Client: The target is a helix-turn-helix transcriptional regulator from Alphaproteobacteria, and the binder is a nanobody.
Target sequence: MELTQELCKAARGLKQWSVKELAEASGLSVDTLRSFESGRTKRLSVGNQNAAVTAFEAAGIEFIPENGGGAGVRFSERGVDGQ
Starting nanobody, numbered sequentially along the chain: QVQLVESGGGLVQAGGSLRLSCAASGRTDGIYAMGWFRQAQGKEREFVATIRWRDGREYYTNSVKGRFTISRDDATNTVYLQMNSLKPEDTAIYYCAALVVTRGSTARGAPPTFYWGQGTQVTVSS

Predicted starting complex, target first:
Amino acid sequence: MELTQELCKAARGLKQWSVKELAEASGLSVDTLRSFESGRTKRLSVGNQNAAVTAFEAAGIEFIPENGGGAGVRFSERGVDGQ
Amino acid sequence: QVQLVESGGGLVQAGGSLRLSCAASGRTDGIYAMGWFRQAQGKEREFVATIRWRDGREYYTNSVKGRFTISRDDATNTVYLQMNSLKPEDTAIYYCAALVVTRGSTARGAPPTFYWGQGTQVTVSS
């Protein structure tokens, strides 16, 4: 699953994190994240994507890969809605 | 607080190998992931590899896949980076990193805490 600019912004929105807070939680520089979210850089490297996703997952966010629908992001739930 | 101590850096010729290690001590019961970043002269620090603590899943940046292997020892909270087929482009300070979730992390959005080691120099000569 690719971490897109849109998914990254959405995940930050769910946590109400600034770019600086994501930088602090992921180990990525603020400049790297700003360039990605502004569109100056179209993709984070695979490694930097993993760093950002790891920070979000540690903070209770889940990324949903395409599985018949489009990719998404939500709060992690401990299977409460598993029918 | 978590303290991270790296070792294993040094000077090596291209094609050679090094093994880095990093031991975590202190309040380690919330470790979510440990791994390695690196910073070359004049460049931003970049992700190299990480291992997720709960299940051992490994992640690598593309430029090191197939050459570097991350591993861990759960009992000692130690992570290792085996670096093979080293290239001059791998020259950097390598930092151990740990991402720690405390039980105080709540719906208020407090971020997990990211800890760094002091770094160890790896120099690959051509």
Consultant: Structures and outcomes here are all computed, not measured, so real binding may differ.

Client: I only have budget for variants that improve binding. Does Pro112→Phe, in CDR3, qualify?
Consultant: It doesn't; predicted binding drops sharply, and the start remains the running best. Pro112 rests against the target's Trp17, Ala58 and Ala59. With Phe the model finds no pose it can trust, so there are no new contacts to read. Phe is larger than Pro, and may be too bulky here.

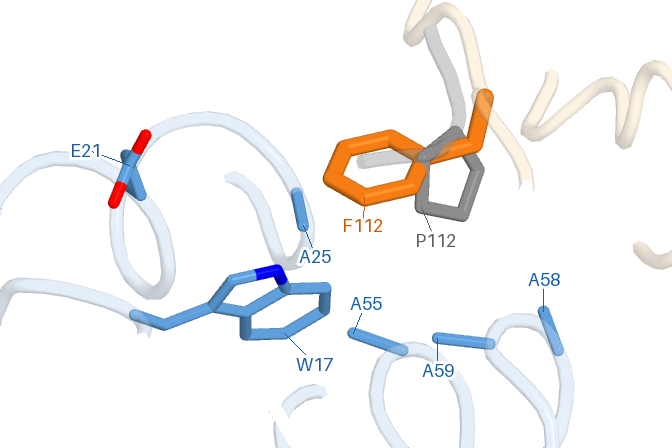
Pro112→Phe, with the old side chain gray, the new one orange and target residues, including Trp17, Ala58 and Ala59, blue. Each close-up shows one of several predicted models, with close polar atoms joined by dashes; a bond that most other predictions lack is treated as absent in the text.

Client: Does pairing Tyr32→Phe in CDR1 with Gly109→Thr in CDR3 sacrifice binding strength?
Consultant: No, predicted strength is preserved, though not improved, so the pair isn't kept. Phe32 covers the same target residues as Tyr32 did: Thr54, Glu57 and Ala58. Gly109 only grazes the target's Lys15 and Trp17, and Thr109 loses even that. The aromatic ring, which both residues share, probably does most of the work at 32.

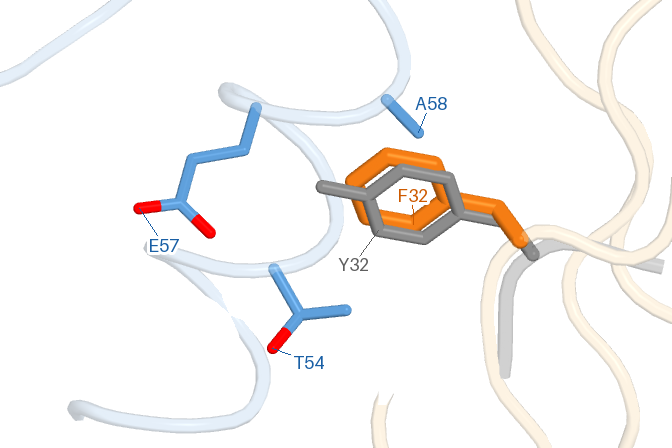
Tyr32→Phe beside the target's Thr54, Glu57 and Ala58.

Client: I'm planning to introduce Pro111→Tyr and Pro112→Lys, neighbors in CDR3. What happens to binding?
Consultant: Predicted binding falls steeply, and the running best stands. Both prolines touch the target's Trp17, and Pro112 also reaches Ala58 and Ala59. The double variant has no dependable pose. A charged Lys probably suits that nonpolar patch poorly, but this round can't separate the two edits.

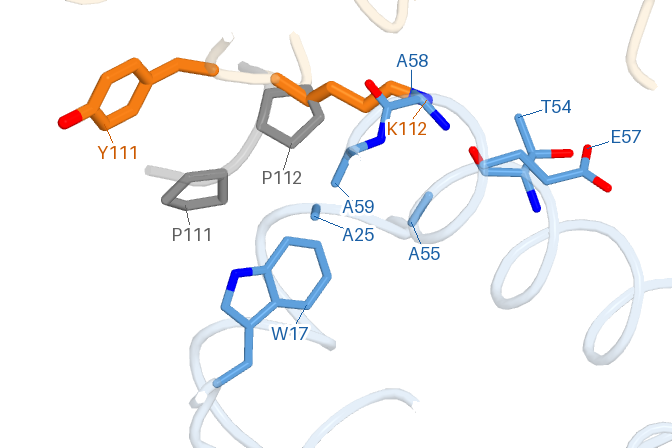
Pro111→Tyr and Pro112→Lys laid onto the earlier design's pose, near the target's Trp17, Ala58 and Ala59.

Client: Next, Thr106→Gln with Pro111→Phe, both in CDR3. Do they qualify as an improvement?
Consultant: They don't; predicted binding is flat, and neither is carried forward. Phe111 keeps Pro111's contact with the target's Trp17 and adds Glu21. At 106, a faint touch on Lys15 is swapped for an equally faint one on Gly82. The extra contact brings no visible gain, and the contacts don't say why.

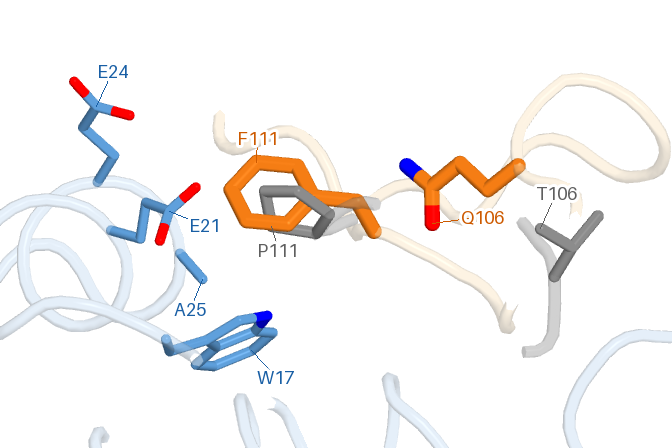
Thr106→Gln and Pro111→Phe, with the target's Trp17, Glu21, Glu24 and Ala25.

Client: Does Tyr32→Leu together with Pro111→Trp sacrifice binding strength?
Consultant: Yes, a great deal of it, by prediction, so the running best is unchanged. Tyr32 had covered the target's Thr54, Glu57 and Ala58, and Pro111 had touched Trp17. No reliable pose replaces them. Leu is smaller than Tyr and may cover less, but Trp111 could equally be at fault.

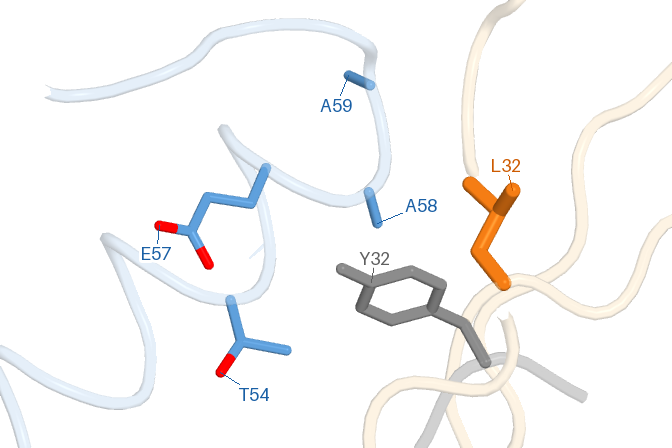
Tyr32→Leu near the target's Thr54, Glu57, Ala58 and Ala59.

Client: I'm planning to introduce Phe114→Tyr, late in CDR3. What happens to binding?
Consultant: It stays put, by prediction, and the edit is dropped. Tyr114 sits on the target's Ala25, Ser26 and Gly27, just as Phe114 did. Elsewhere, the binder's Phe37 gains Ala51 and its Arg45 side chain hydrogen-bonds to Gly27's backbone, while Leu99 loses Ala58. Two similar aromatic rings plausibly do the same job.

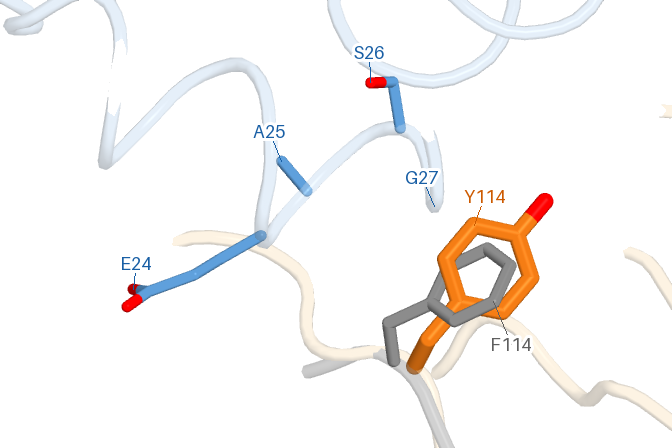
Phe114→Tyr against the target's Glu24, Ala25, Ser26 and Gly27.

Client: Would Tyr59→Thr in CDR2 plus Pro111→Tyr in CDR3 earn a place in a budget for improvements?
Consultant: No; predicted binding is level with the running best, which stays. Thr59 still rests on the target's Asn50, as Tyr59 did. Tyr111 gives up Trp17, but the binder's Arg108 picks up Phe75, and its Glu44 is no longer crowded against the like-charged Asp31. Those changes may cancel out.

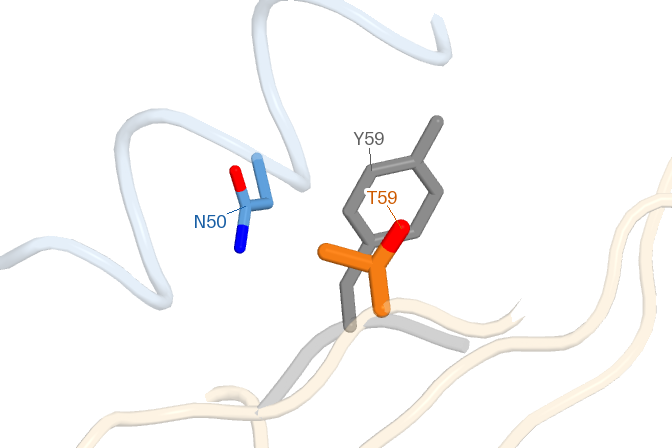
Tyr59→Thr beside the target's Asn50.

Client: Does Tyr32→Val with Phe114→Tyr sacrifice binding strength?
Consultant: Yes, heavily, in the prediction, and neither edit is kept. Tyr114 holds the target's Ala25, Ser26 and Gly27, and it was neutral alone, so suspicion falls on Val32. That small side chain loses all of Tyr32's contacts with Thr54, Glu57 and Ala58. Leu99 also loses Ala58, and Pro112 trades Ala59 for Ala25.

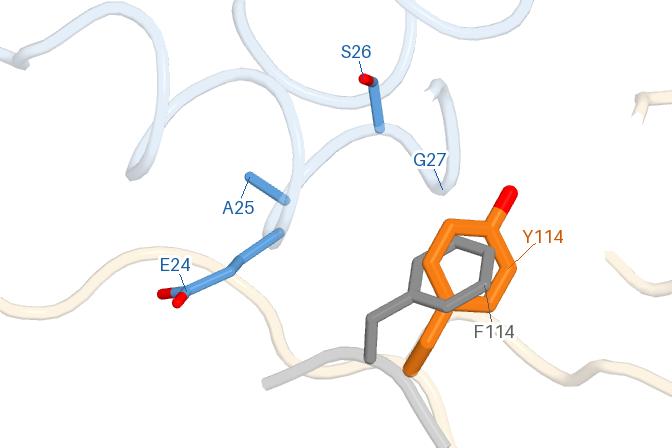
Phe114→Tyr, from the pair with Tyr32→Val, near the target's Glu24, Ala25, Ser26 and Gly27.

Client: I'm planning to introduce Tyr32→Phe and, in CDR3, Leu99→Glu. What happens to binding?
Consultant: Predicted binding decreases greatly, so the running best holds. Leu99 normally packs against the target's Thr54 and Ala58, next to Tyr32's patch. The new pair yields no credible pose. Phe32 was harmless in an earlier pairing, so a likely reason is Glu99's negative charge replacing a greasy side chain.

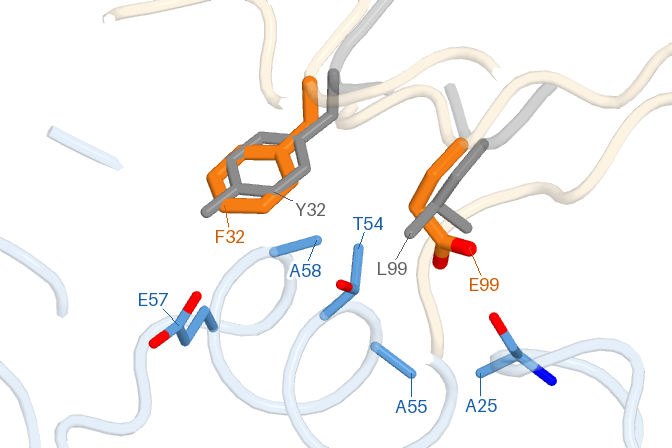
Tyr32→Phe and Leu99→Glu near the target's Ala25, Thr54, Ala55, Glu57 and Ala58.

Client: And Leu99→Gly by itself: does it qualify as an improvement?
Consultant: It doesn't; predicted binding is far weaker, and Leu99 stays. This round isolates the position. Leu99's contacts with the target's Thr54 and Ala58 give way to a model with no trustworthy placement. Gly has no side chain to fill the space, which probably explains the loss.

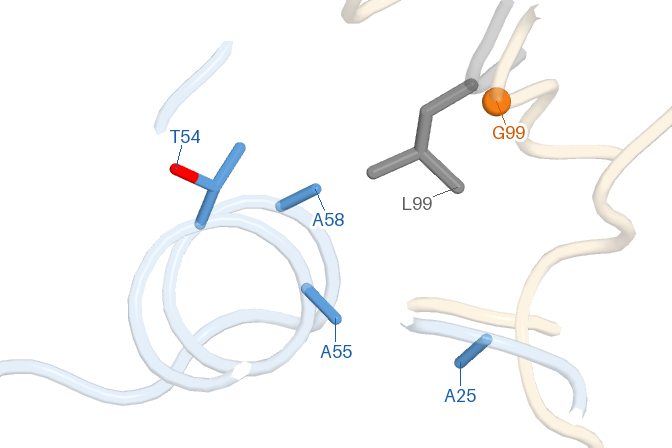
Leu99→Gly beside the target's Ala25, Thr54, Ala55 and Ala58.

Client: Does Tyr32→Arg with Leu99→Val sacrifice binding strength?
Consultant: No, predicted strength is preserved, but without a gain the pair is set aside. Arg32 and Val99 each keep only the target's Ala58. The binder's Glu44 loses its hydrogen bonds to Ser29 and Thr32, along with its strained closeness to Asp31. In return, Tyr59 hydrogen-bonds to Glu57 and Tyr60's backbone to Asn50, which may balance the losses.

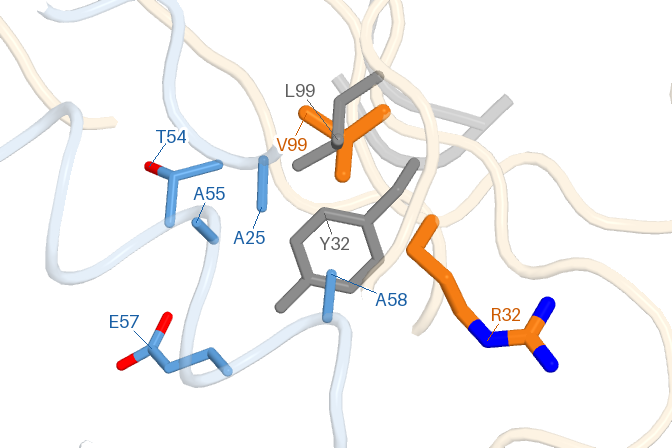
Tyr32→Arg and Leu99→Val near the target's Ala25, Thr54, Ala55, Glu57 and Ala58.

Client: I'm planning to introduce Tyr32→Leu and Tyr59→Arg. What happens to binding?
Consultant: It decreases, by prediction, and the running best remains. Arg59 looks attractive: it touches the target's Asn50 and Val53 and forms a salt bridge with Glu57. Yet Leu32 keeps only Ala58, the whole pose shifts, and Glu44 loses its hydrogen bonds to Ser29 and Thr32. The new salt bridge apparently doesn't repay those losses.

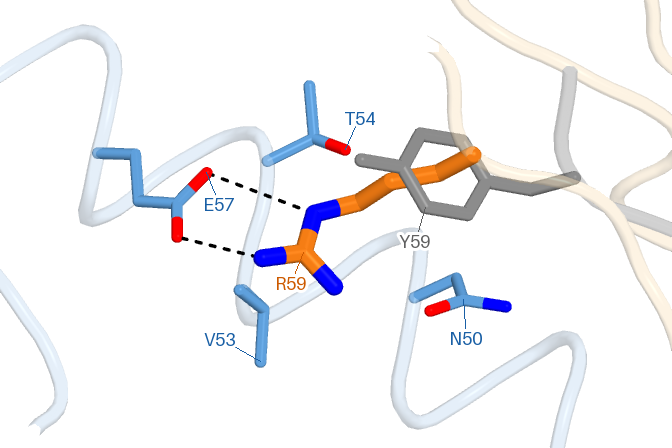
Tyr59→Arg with the target's Asn50, Val53, Thr54 and Glu57.

Client: Does Gly109→Ile, in CDR3, qualify for a budget reserved for improvements?
Consultant: It doesn't; predicted binding is flat, so Gly109 stays. Gly109 brushes the target's Lys15 and Trp17 only lightly, and Ile109 makes no lasting contact at all. Glu44 also moves out of Asp31's reach. With so little contact to lose, a neutral result is unsurprising.

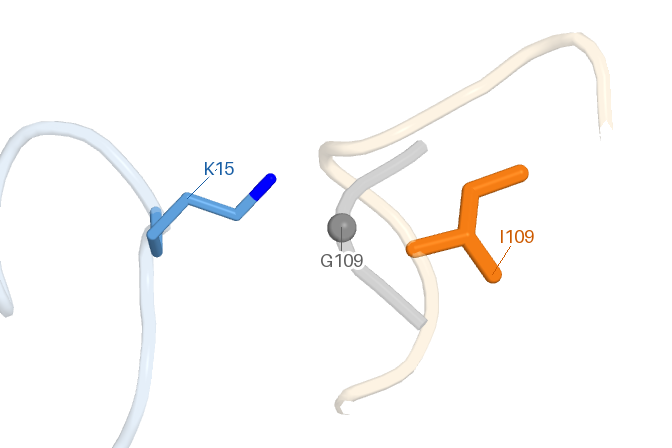
Gly109→Ile near the target's Lys15.

Client: Does Leu99→Gly combined with Gly109→Trp sacrifice binding strength?
Consultant: Yes, a large amount is lost in the prediction, and the running best is untouched. The model offers no solid pose, so neither new residue's contacts can be read. Gly99 was just as damaging alone, probably because it leaves a gap, so this round says little about Trp109.

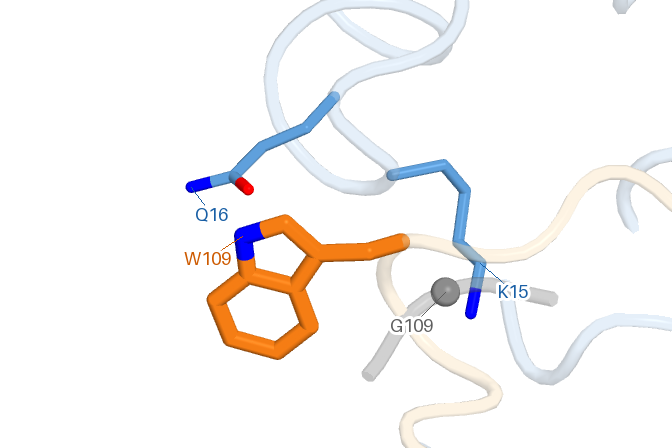
Gly109→Trp near the target's Lys15 and Gln16.

Client: I'm planning to introduce Thr106→Arg and Pro111→Ile in CDR3. What happens to binding?
Consultant: Predicted binding increases, and both edits join the running best. Thr106 had only grazed the target's Lys15; Arg106 bonds to it through its backbone and lies against Ala59, Gly60 and Gly79. Ile111 keeps Trp17 and adds Glu21 and Ala25. Nearby, Arg108 meets Gln16, while the backbones of Gly109 and Ala110 bond to Lys15 and Trp17. The wider contact probably helps, but credit can't be divided.

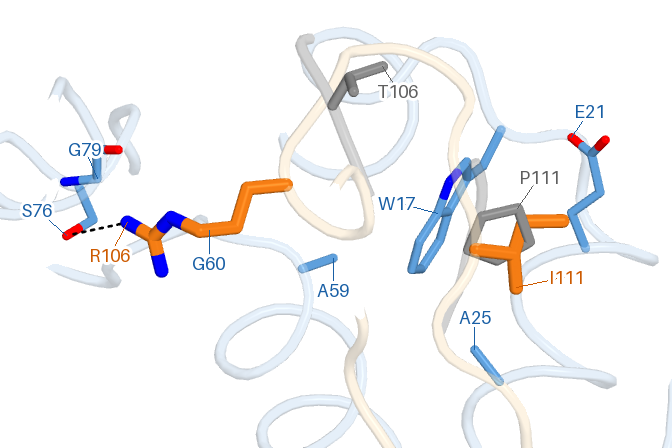
Thr106→Arg and Pro111→Ile, the old binder laid onto the new pose, with the target's Trp17, Glu21, Ala25, Ala59, Gly60, Ser76 and Gly79.

Client: On that new running best, do Tyr59→Leu in CDR2 and Arg108→Ala in CDR3 qualify?
Consultant: They qualify; predicted binding goes up again, and both are carried forward. Leu59 stays on the target's Asn50, and Tyr60's backbone gains a hydrogen bond to that residue. Arg108 had packed on Lys15 and Gln16, which Ala108 only skims. Removing one positive charge from beside another may help, though the edits weren't tested apart.

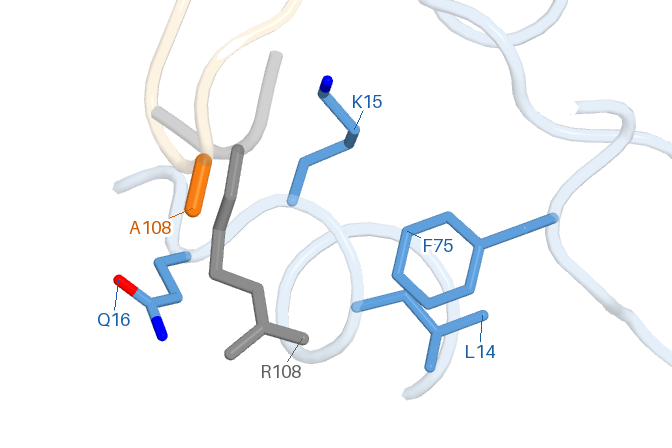
Arg108→Ala near the target's Leu14, Lys15, Gln16 and Phe75.

Client: Does Phe114→Met sacrifice binding strength?
Consultant: No, predicted strength improves, and Met114 enters the running best. This edit was made alone, so the gain is its own. Phe114 had been touching the target's Ser26 and Gly27; Met114 keeps only Ser26. Fewer contacts and a better result don't fit together neatly, and the contacts offer no explanation.

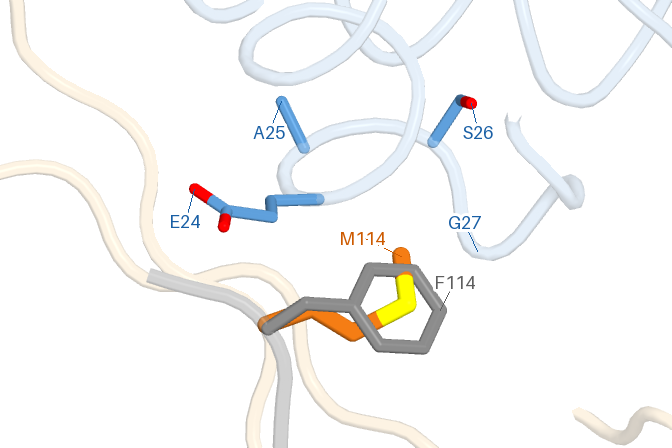
Phe114→Met against the target's Glu24, Ala25, Ser26 and Gly27.

Client: I'm planning to introduce Arg57→Leu and Leu59→Ser, both in CDR2. What happens to binding?
Consultant: It decreases, by prediction, so both are rejected. The binder's Arg57 forms a salt bridge with the target's Glu57, and uncharged Leu57 cannot, leaving it without a stable partner. Ser59 still touches Asn50. The lost charge pairing is a plausible cause, but Ser59 may contribute.

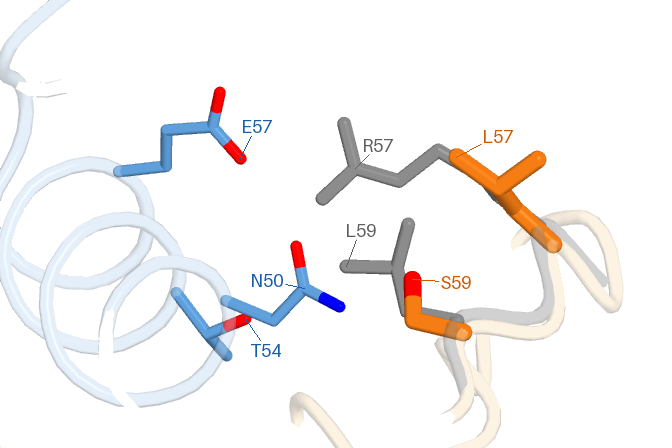
Arg57→Leu and Leu59→Ser with the target's Asn50, Thr54 and Glu57.

Client: Would Asp29→Ser in CDR1 and Met114→Arg in CDR3 count as an improvement?
Consultant: They wouldn't; predicted binding is flat, and Met114 stays. Residue 29 doesn't engage the target before or after. Arg114 swaps Ser26 for Ala25, with its side chain hydrogen-bonding to Ala25's backbone. Ala108 gains Phe75 and Ala110's backbone bonds to Lys15, but the binder's Arg57 loses its salt bridge with Glu57. Gains and losses may offset each other.

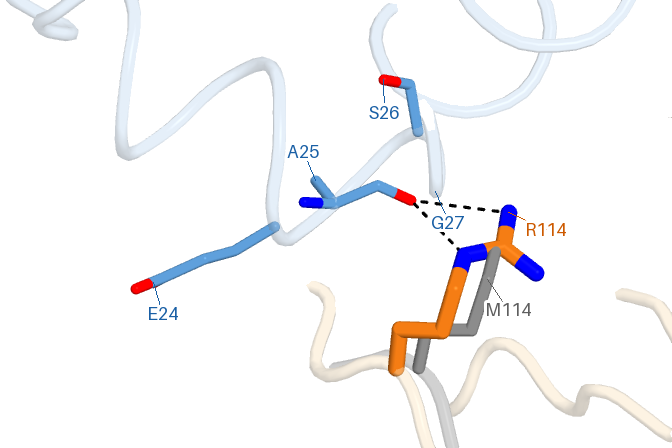
Met114→Arg near the target's Glu24, Ala25, Ser26 and Gly27.

Client: Which design is the overall best?
Consultant: The one carrying Tyr59→Leu, Thr106→Arg, Arg108→Ala, Pro111→Ile and Phe114→Met, predicted to bind far better than the start.
Final sequence: QVQLVESGGGLVQAGGSLRLSCAASGRTDGIYAMGWFRQAQGKEREFVATIRWRDGRELYTNSVKGRFTISRDDATNTVYLQMNSLKPEDTAIYYCAALVVTRGSRAAGAIPTMYWGQGTQVTVSS

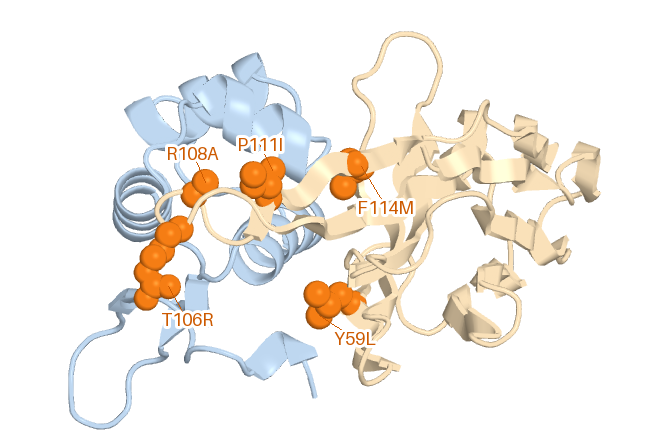
The whole final complex, target pale blue and binder pale orange, with side chains that differ from the start as orange spheres.

Client: So what does this target want from a binder?
Consultant: The predictions favor a greasy side chain at 99, against the target's Thr54 and Ala58. Leu works, Val is tolerated beside Arg32, and Gly fails outright; Glu fails too, though only tested in a pair. At 32 they favor a large side chain: Tyr or Phe, perhaps Arg, while Leu and Val appear only in losing pairs. Pro112 is best left alone beside Trp17 and Ala59, since Phe fails there and Lys sits in a failed pair.

Client: And the charged and more flexible positions?
Consultant: The target's Glu57 favors positive partners, which Arg52 and Arg57 supply; losing Arg57's bridge isn't always costly, however. At 114, Met beats Phe, while Tyr merely matches Phe. Ile111 with Arg106, and Leu59 with Ala108, are favored as pairs, with individual credit unsettled. Position 109 tolerates Thr or Ile without gain. Above all, avoid emptying the pocket at 99 or shrinking 32, and don't expect one new salt bridge to make up for lost packing.